# Fitting a minibinder to a Roadblock/LAMTOR2 domain

Charged side chains are comfortable in water, and a binder that covers them has to make up for the water it displaces. That is the problem posed by this site on a Roadblock/LAMTOR2 domain-containing protein from Pseudomonadota. A small nonpolar patch of alanine and leucine sits on a helical surface, with acidic and basic residues close by and tyrosines in the neighboring loops.

Target sequence: MNTLTHPGQSHPKASAARSILRELNASSNDIEASATMTTDGYIIAAVLGKDTDQDRFAAMSASLLALAERAADEVARGEMKQLLIEGSKGLMLLVKAGGDKVLAVAAKPTVNLGRIFLEARKSAAKIDQVIGNDY

Starting minibinder, 91 residues long: SKEKEALEKLVEEIIEIIKKNKGNKEKALEEIEKAVKEFIKKNGSPKSTEIARRLLRLLRIHFAVIDDSESGFDFVIRKVRKFAKLHISNQ

Co-folded model of the target and the binder:
């Protein structure tokens, strides 16, 4: 084992999280990518498309989360639970998965919104159980 | 442990830097970066270095989304304390 540990690479819980992401992506043909990360921008596990820059995706997601948390705090909405970006070519859903972990899902514009919210929340709960306070 | 105590001291130093520099996030970040670099130089175990680098990244991200207001700085302090609870105290 390397004395310098890199999250998202060889950690056993990263493998379990990745398996949950694969199951999520397989649940719908409209799900294109998913990742689990910390709010400080560390990817724990990812199942991304071949053209996705993992580091850039994590950085953008972390910045969006920080702004969403700030906005929720400013208007007294409490802790952020989820954030949806619906674009003309698809959507991006961010769902809290415990203390400072987040599940990110990218999907086609044809995805059923009710289904994706449900599946993402289920997957986030599984990820929280597997990872706990690790990372 | 000595690593945990050193990290806790770094966290308290960072919080004091934030409080001291309310109204000037650029200066706060400059002083925080210096404190983190010094910590890594003095205490440079692989684990403590990783936690310190993650804390600095958290701070850069959260300072980017606040203004120079007192409430913005207080928000960042709460994020630092949450980080410490999750990644330092609960280890």
């Amino acid at each position: 084992m390397n004395t310098l540990t890199h999250p998202g690479q060889s950690h056993p819980k990263a493998s379990a999280a990745r398996s949950i992401l694969r199951e999520l992506n397989a649940s719908s043909n409209d799900i294109e990518a998913s990742a689990t990360m910390t709010t400080d921008g560390y990817i724990i596990a990812a199942v991304l498309g071949k053209d996705t820059d993992q580091d850039r995706f994590a950085a953008m997601s972390a910045s969006l989360l920080a702004l969403a948390e700030r906005a929720a705090d400013e208007v007294a909405r409490g802790e952020m639970k989820q954030l949806l970006i619906e674009g003309s070519k698809g959507l991006m859903l961010l769902v809290k998965a415990g203390g400072d972990k987040v599940l990110a899902v990218a999907a086609k514009p044809t995805v059923n919104l009710g289904r994706i919210f449900l599946e993402a929340r289920k997957s986030a709960a599984k990820i929280d159980q597997v990872i706990g306070n690790d990372y | 442990s000595k690593e945990k105590e050193a990290l806790e001291k770094l966290v308290e130093e960072i919080i004091e830097i934030i409080k001291k520099n309310k109204g000037n996030k650029e200066k706060a970040l400059e002083e925080i970066e210096k404190a983190v670099k010094e910590f890594i130089k003095k205490n440079g175990s692989p684990k403590s270095t990783e936690i310190a680098r993650r804390l600095l990244r958290l701070l850069r991200i959260h300072f980017a989304v606040i203004d120079d207001s007192e409430s913005g700085f207080d928000f960042v302090i709460r994020k630092v304390r949450k980080f410490a609870k999750l990644h330092i105290s609960n280890q």

Every structure and binding outcome described here comes from computation, with no experimental measurement behind it.

The starting binder meets the target with its third and fourth helices. Helix 3 sets R54 and R57 against target D40, and lays I61, H62 and V65 across the target's A62, A66 and L67. Helix 4 runs from the target's charged E69, R70 and D73 to the loops carrying D100 and Y135. Each round mutates the running best, and its mutations are carried forward only if the new design ranks better.

## Round 1: I61→K and F75→R

Two nonpolar binder residues become positively charged. I61, on helix 3, rests against target D40 and A62, while F75, on helix 4, lies across target E69, R70 and D73.

The design ranks far worse, and the start remains the running best. No reliable bound arrangement emerges. Despite the nearby acids, placing charges where nonpolar groups fit may be costly, though the effects of the two mutations cannot be separated.

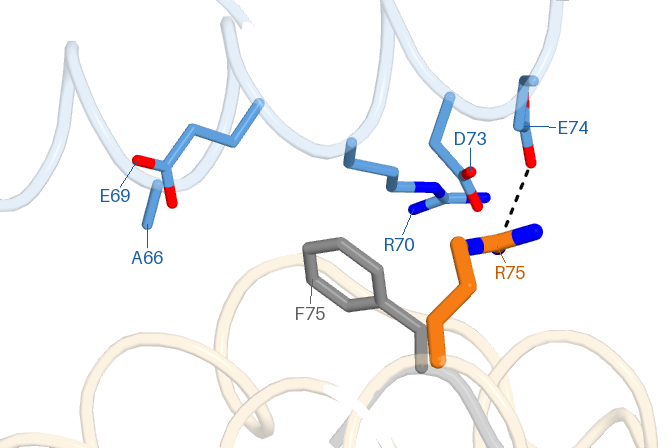
Binder F75→R, with the old side chain in gray, the new one in orange, and target A66, E69, R70, D73 and E74 in blue. In every panel, a dashed line is a polar contact in that particular model; the text counts only contacts that most of the models share.

## Round 2: L86→I

Near the end of helix 4, binder L86 leans on target D100. Isoleucine keeps its size but moves the branch closer to the backbone.

Predicted binding is about the same, so leucine stays. I86 touches target N133 as well as D100, and binder K82 settles against target G99, but the added contacts bring no evident benefit.

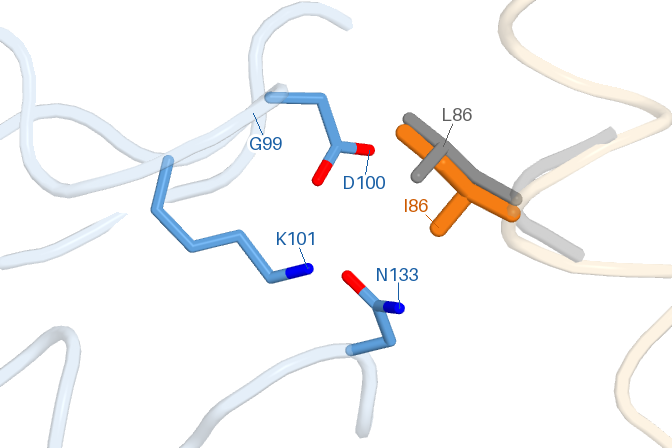
Binder L86→I beside target G99, D100, K101 and N133.

## Round 3: P46→L and H87→Y

Binder P46, early in helix 3, has no lasting contact with the target. Binder H87, on helix 4, hydrogen-bonds to target D100 and to the backbone of target Y135, against which it also rests.

The pair leaves the ranking essentially unchanged and is not kept. L46 stays off the target, while Y87 preserves the histidine's hydrogen bonds and also presses against D100. One polar ring can apparently stand in for the other.

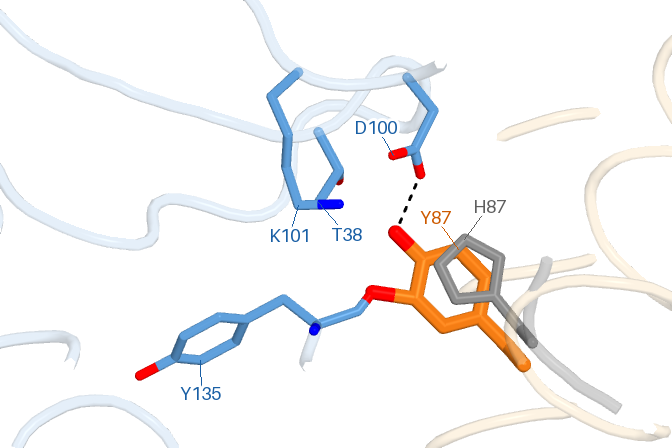
Binder H87→Y with target T38, D100, K101 and Y135.

## Round 4: E50→F

On helix 3, binder E50 only grazes target Y42. The mutation exchanges its carboxylate for an aromatic ring.

This design is predicted to bind more tightly and becomes the running best. F50 packs against Y42, probably offering the tyrosine a better surface than a water-loving glutamate does. One turn along, binder R54 gains contact with target T38, a salt bridge to target D100 and a hydrogen bond to the backbone of target Y135, while binder L58 loses touch with target D40. Some of the benefit may therefore come through R54.

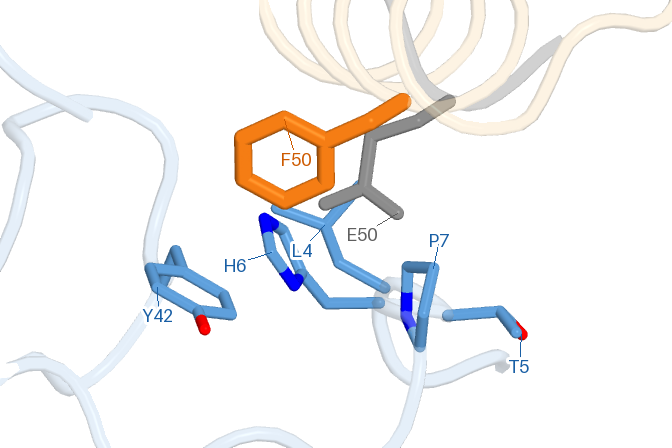
Binder E50→F near target Y42, L4, T5, H6 and P7.

## Round 5: F75→W

Binder F75, lying over target E69, R70 and D73, is enlarged to tryptophan.

The result ranks level with the running best, and phenylalanine remains. W75 covers the same residues, although binder R57 loses its packing against target D40 and binder H62 loses a hydrogen bond to target E69. There seems to be room for a larger ring, but little to gain from it.

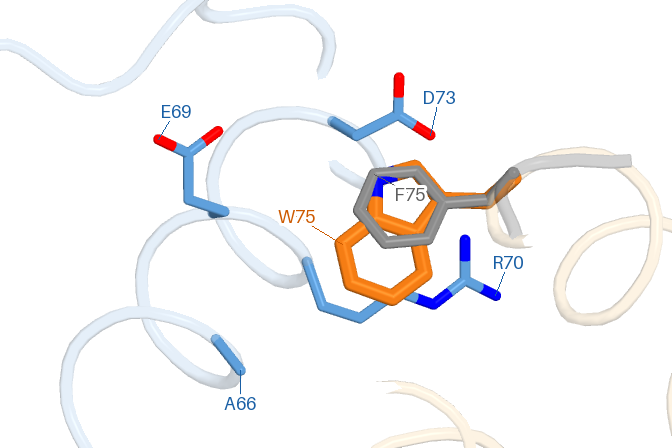
Binder F75→W against target A66, E69, R70 and D73.

## Round 6: R57→F

Binder R57, on helix 3, lies against target D40, its salt-bridge partner in the starting design. Phenylalanine offers bulk without charge.

The ranking is far worse, and the mutation is dropped. The binder can no longer be placed on the target with confidence. A likely reason is that an aspartate needs a polar partner, and a phenyl ring supplies neither arginine's positive charge nor its hydrogen bonds.

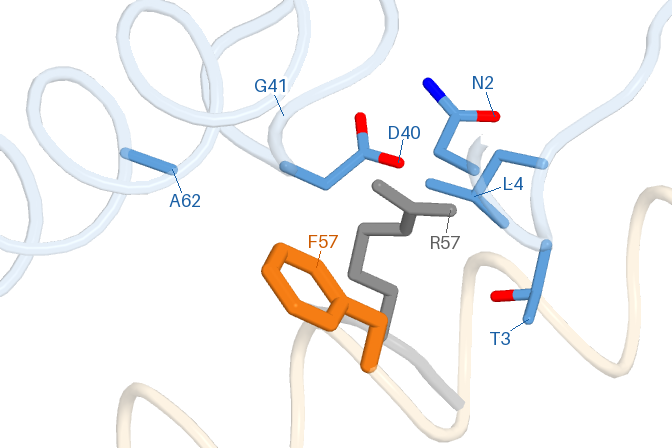
Binder R57→F with target N2, T3, L4, D40, G41 and A62.

## Round 7: K79→N

In the middle of helix 4, binder K79 forms a salt bridge with target E69. Asparagine is shorter and neutral.

The mutant is predicted to bind more weakly, so lysine is retained. N79 makes no persistent contact, and hydrogen bonds also disappear from binder H62 to target E69 and from binder K82 to the backbone of target G99. Lysine's reach and charge both probably matter here.

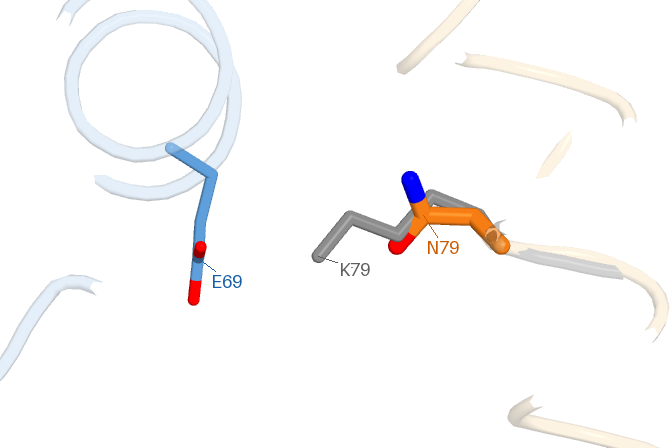
Binder K79→N opposite target E69.

## Round 8: S69→Y

Binder S69 sits in the loop between helices 3 and 4, just brushing target R70. It becomes the much larger tyrosine.

The ranking hardly moves, and serine stays. Y69 finds no stable partner, suggesting that the extra bulk goes unused. Elsewhere, binder L58 regains target D40, while binder H62 and H87 lose hydrogen bonds to target E69 and the target N133 backbone, respectively.

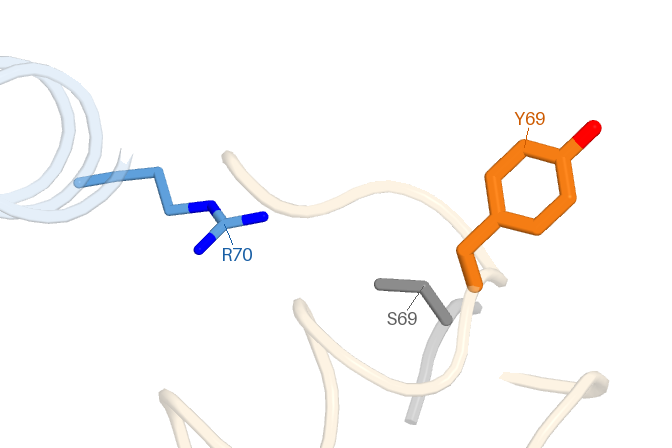
Binder S69→Y near target R70.

## Round 9: E5→R and G72→N

Binder E5, on helix 1, has no regular contact with the target. Binder G72, near the start of helix 4, makes only glancing contact with target R70.

Together the mutations rank better, and both enter the running best. N72 hydrogen-bonds to R70, whereas R5 remains outside the interface. Binder R78 now lies near the similarly charged R70, and binder H62 loses its hydrogen bond to target E69. An amide is a natural partner for arginine, making the new bond a plausible explanation, but neither mutation is tested alone.

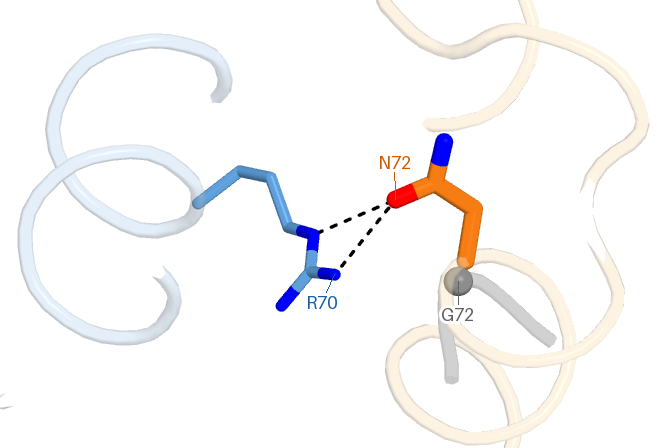
Binder G72→N next to target R70.

## Round 10: R57→Y and V65→F

Two positions on helix 3 become aromatic. Binder R57 holds target D40 through packing, a salt bridge and a hydrogen bond to its backbone. Binder V65 nestles against target A66 and L67.

Predicted binding is far weaker, and both mutations are discarded. Y57 leaves D40, instead hydrogen-bonding to target T3 and touching target L4. F65 meets target S63 in place of the valine's partners. Losing the arginine could be enough, given round 6, but an oversized residue at 65 may contribute.

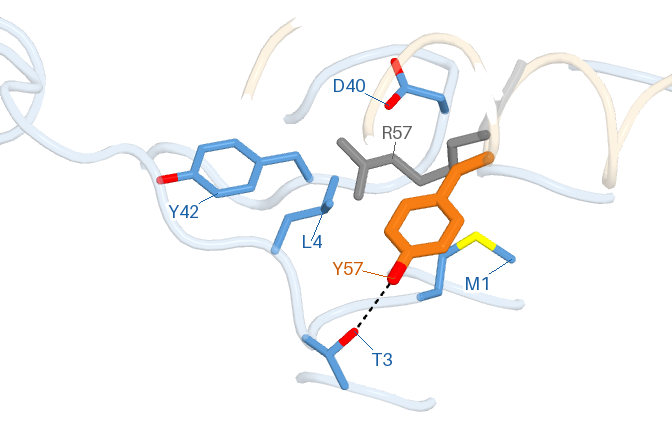
Binder R57→Y with target M1, T3, L4, D40 and Y42.

## Round 11: L86→I

The mutation from round 2 returns in a binder that now carries R5, F50 and N72. Here binder L86 touches both G99 and D100 of the target.

This time it ranks worse, so L86 stays. I86 again adds target N133, and binder L58 regains target D40. However, binder F50 and R54 both lose their packing against target Y135, and R54 also moves away from the positive charge of target K101. The lost tyrosine contacts may outweigh the gains, which would explain why a previously neutral swap now has a cost.

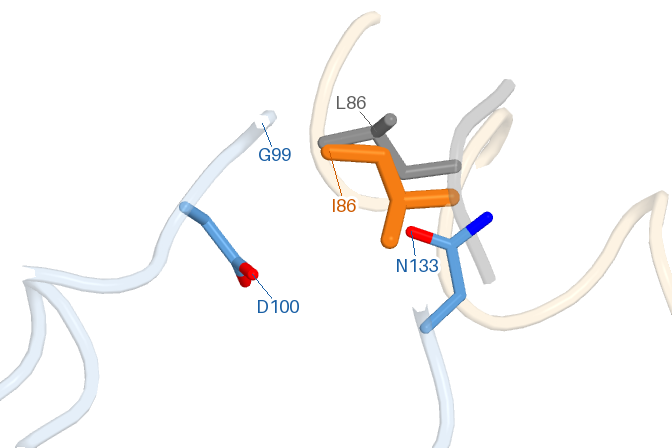
Binder L86→I alongside target G99, D100 and N133.

## Round 12: I61→V

Binder I61 contacts target D40 and A62 from helix 3. Valine trims away one carbon while remaining branched and nonpolar.

With the smaller residue, the design is predicted to bind more tightly and takes over as the running best. V61 keeps A62 and no longer touches D40. Perhaps this relieves crowding beside the aspartate, though no new contact appears to account for the gain.

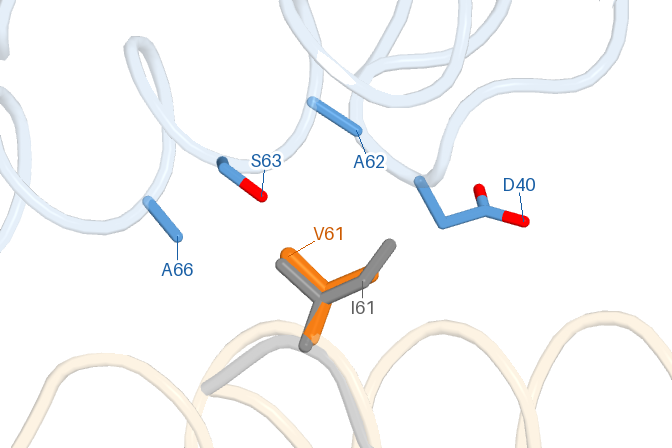
Binder I61→V among target D40, A62, S63 and A66.

## Round 13: F75→W and H87→L

Both mutations fall on helix 4. Binder F75 covers target E69, R70 and D73. Binder H87 hydrogen-bonds to target D100 and to the backbone of target N133, a residue it also packs against.

The combination ranks far worse and is set aside. W75 keeps the same partners, but L87 cannot form those hydrogen bonds and rests on target Y135 instead. Binder L86 loses target D100, binder K82 moves away from target K96, and binder R54 and L58 gain packing against target D40. Since F75→W alone is neutral in round 5, suspicion falls on losing the histidine, although H87→L is not tested separately.

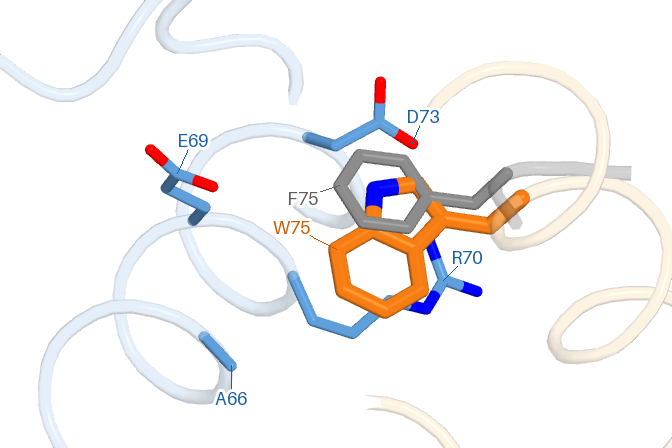
Binder F75→W with target A66, E69, R70 and D73.

## Round 14: K20→A and S89→A

Alanine replaces binder K20 on helix 1 and S89 at the end of helix 4. Neither residue consistently touches the target.

There is no appreciable change in predicted binding, and neither mutation is kept. The alanines also stay clear of the target, which probably explains the indifference.

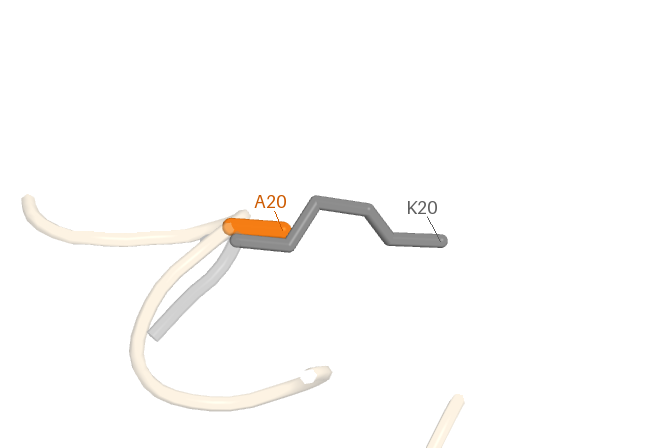
Binder K20→A, with no target residue near enough to draw.

## Round 15: S48→L

Binder S48 belongs to helix 3 but has no settled target partner. Leucine makes the position larger and nonpolar.

The design ranks about the same, leaving the running best in place. L48 does not engage the target either. A hydrogen bond appears between the backbone of binder L86 and target N133, without a noticeable payoff.

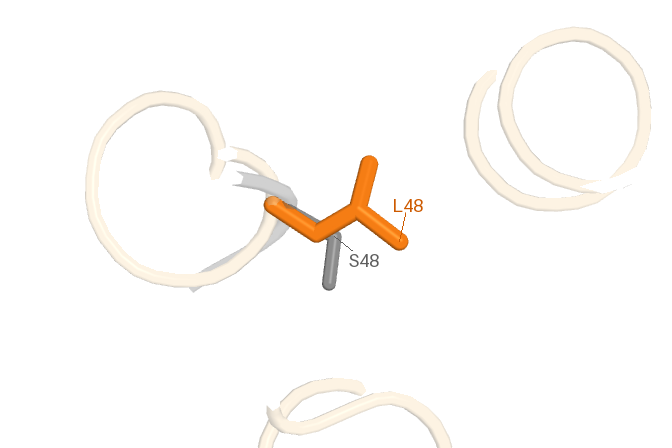
Binder S48→L, with no target residue within drawing range.

## Round 16: H62→G

Binder H62, on helix 3, sits against target A66. Glycine removes the side chain altogether.

The binder is now expected to bind more weakly, so histidine stays. G62 has no sustained contact with the target. Uncovering A66 is a likely cost, and glycine's flexibility may also make the helix less stable.

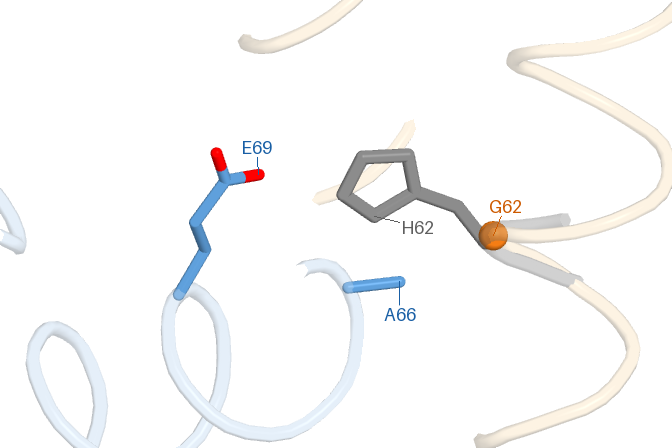
Binder H62→G facing target A66 and E69.

## Round 17: N90→S

At the tip of helix 4, binder N90 only skims target N133. Serine is smaller and still polar.

The two versions rank alike, and N90 is retained. S90 makes the same marginal contact, so this position seems to contribute little.

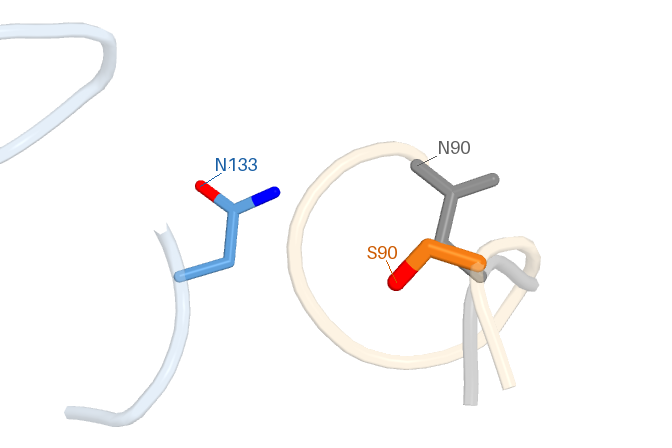
Binder N90→S near target N133.

## Round 18: K37→E

This mutation reverses the charge of binder K37, a helix 2 residue outside the interface.

Predicted binding holds steady, and the mutation is not carried forward. E37 also lacks a target partner, and its charge is presumably too remote to matter much.

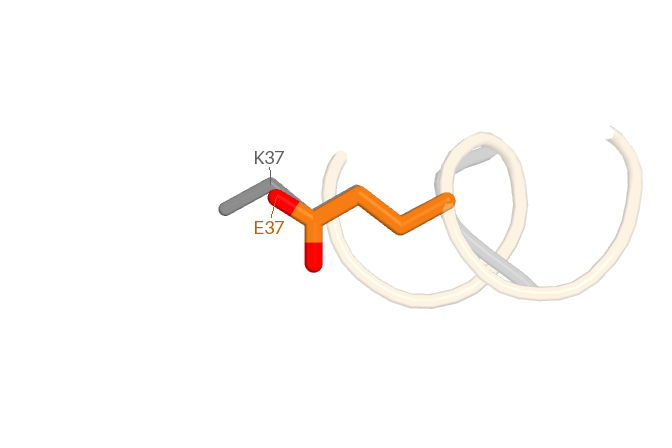
Binder K37→E, with no target residue close enough to appear.

## Round 19: F75→Y

Tyrosine adds a hydroxyl to binder F75, the ring spanning target E69, R70 and D73.

The design ranks neither clearly better nor worse, so F75 stays. Y75 keeps R70 and D73 but loses contact with E69. As with tryptophan, the result suggests that this surface accepts several kinds of aromatic ring.

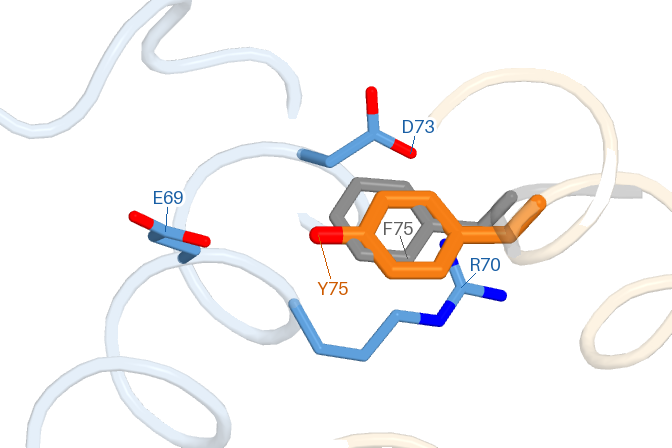
Binder F75→Y beside target E69, R70 and D73.

## The best design

The best design overall is the one from round 12, carrying E5→R, E50→F, I61→V and G72→N. It ranks far better than the start, and its interface is predicted with confidence.

Final sequence: SKEKRALEKLVEEIIEIIKKNKGNKEKALEEIEKAVKEFIKKNGSPKSTFIARRLLRLLRVHFAVIDDSESNFDFVIRKVRKFAKLHISNQ

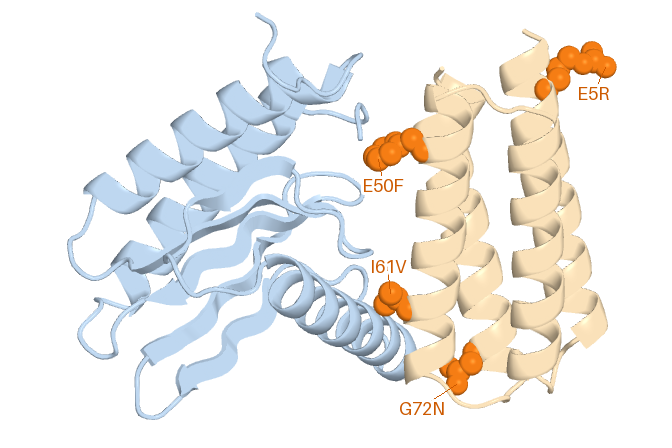
The whole final complex, with the target in pale blue, the binder in pale orange, and side chains that differ from the start as orange spheres.

## What this target wants from a binder

Along helix 3, the predictions favor an aromatic ring, then positive charges, then compact packing. Binder F50 lies against target Y42 and Y135. Binder R54 and R57 form salt bridges with target D40, and R54 also reaches target D100. Binder V61, H62 and V65 cover the target's patch around A62, A66 and L67, with valine preferred to isoleucine at 61 and histidine to glycine at 62.

Along helix 4, the favored design pairs target R70 with small polar side chains at binder S71 and N72, followed by a ring at 75, where phenylalanine, tryptophan and tyrosine fare similarly. Binder R78, K79 and K82 form salt bridges with target D73, E69 and E79, respectively, although only K79 is tested by mutation. Near target D100 and N133, the predictions favor leucine at binder position 86 and appear to call for a hydrogen-bonding ring at 87.

The predictions argue against replacing binder R57 with an aromatic residue, making K79 short and neutral, or stripping the side chain from H62. Paired mutations also cast doubt on positive charges at 61 and 75, a large ring at 65 and a purely nonpolar residue at 87. Mutations confined to positions away from the interface make little difference. On this surface, added nonpolar bulk is favored where it meets a target tyrosine without taking a partner away from a target acid.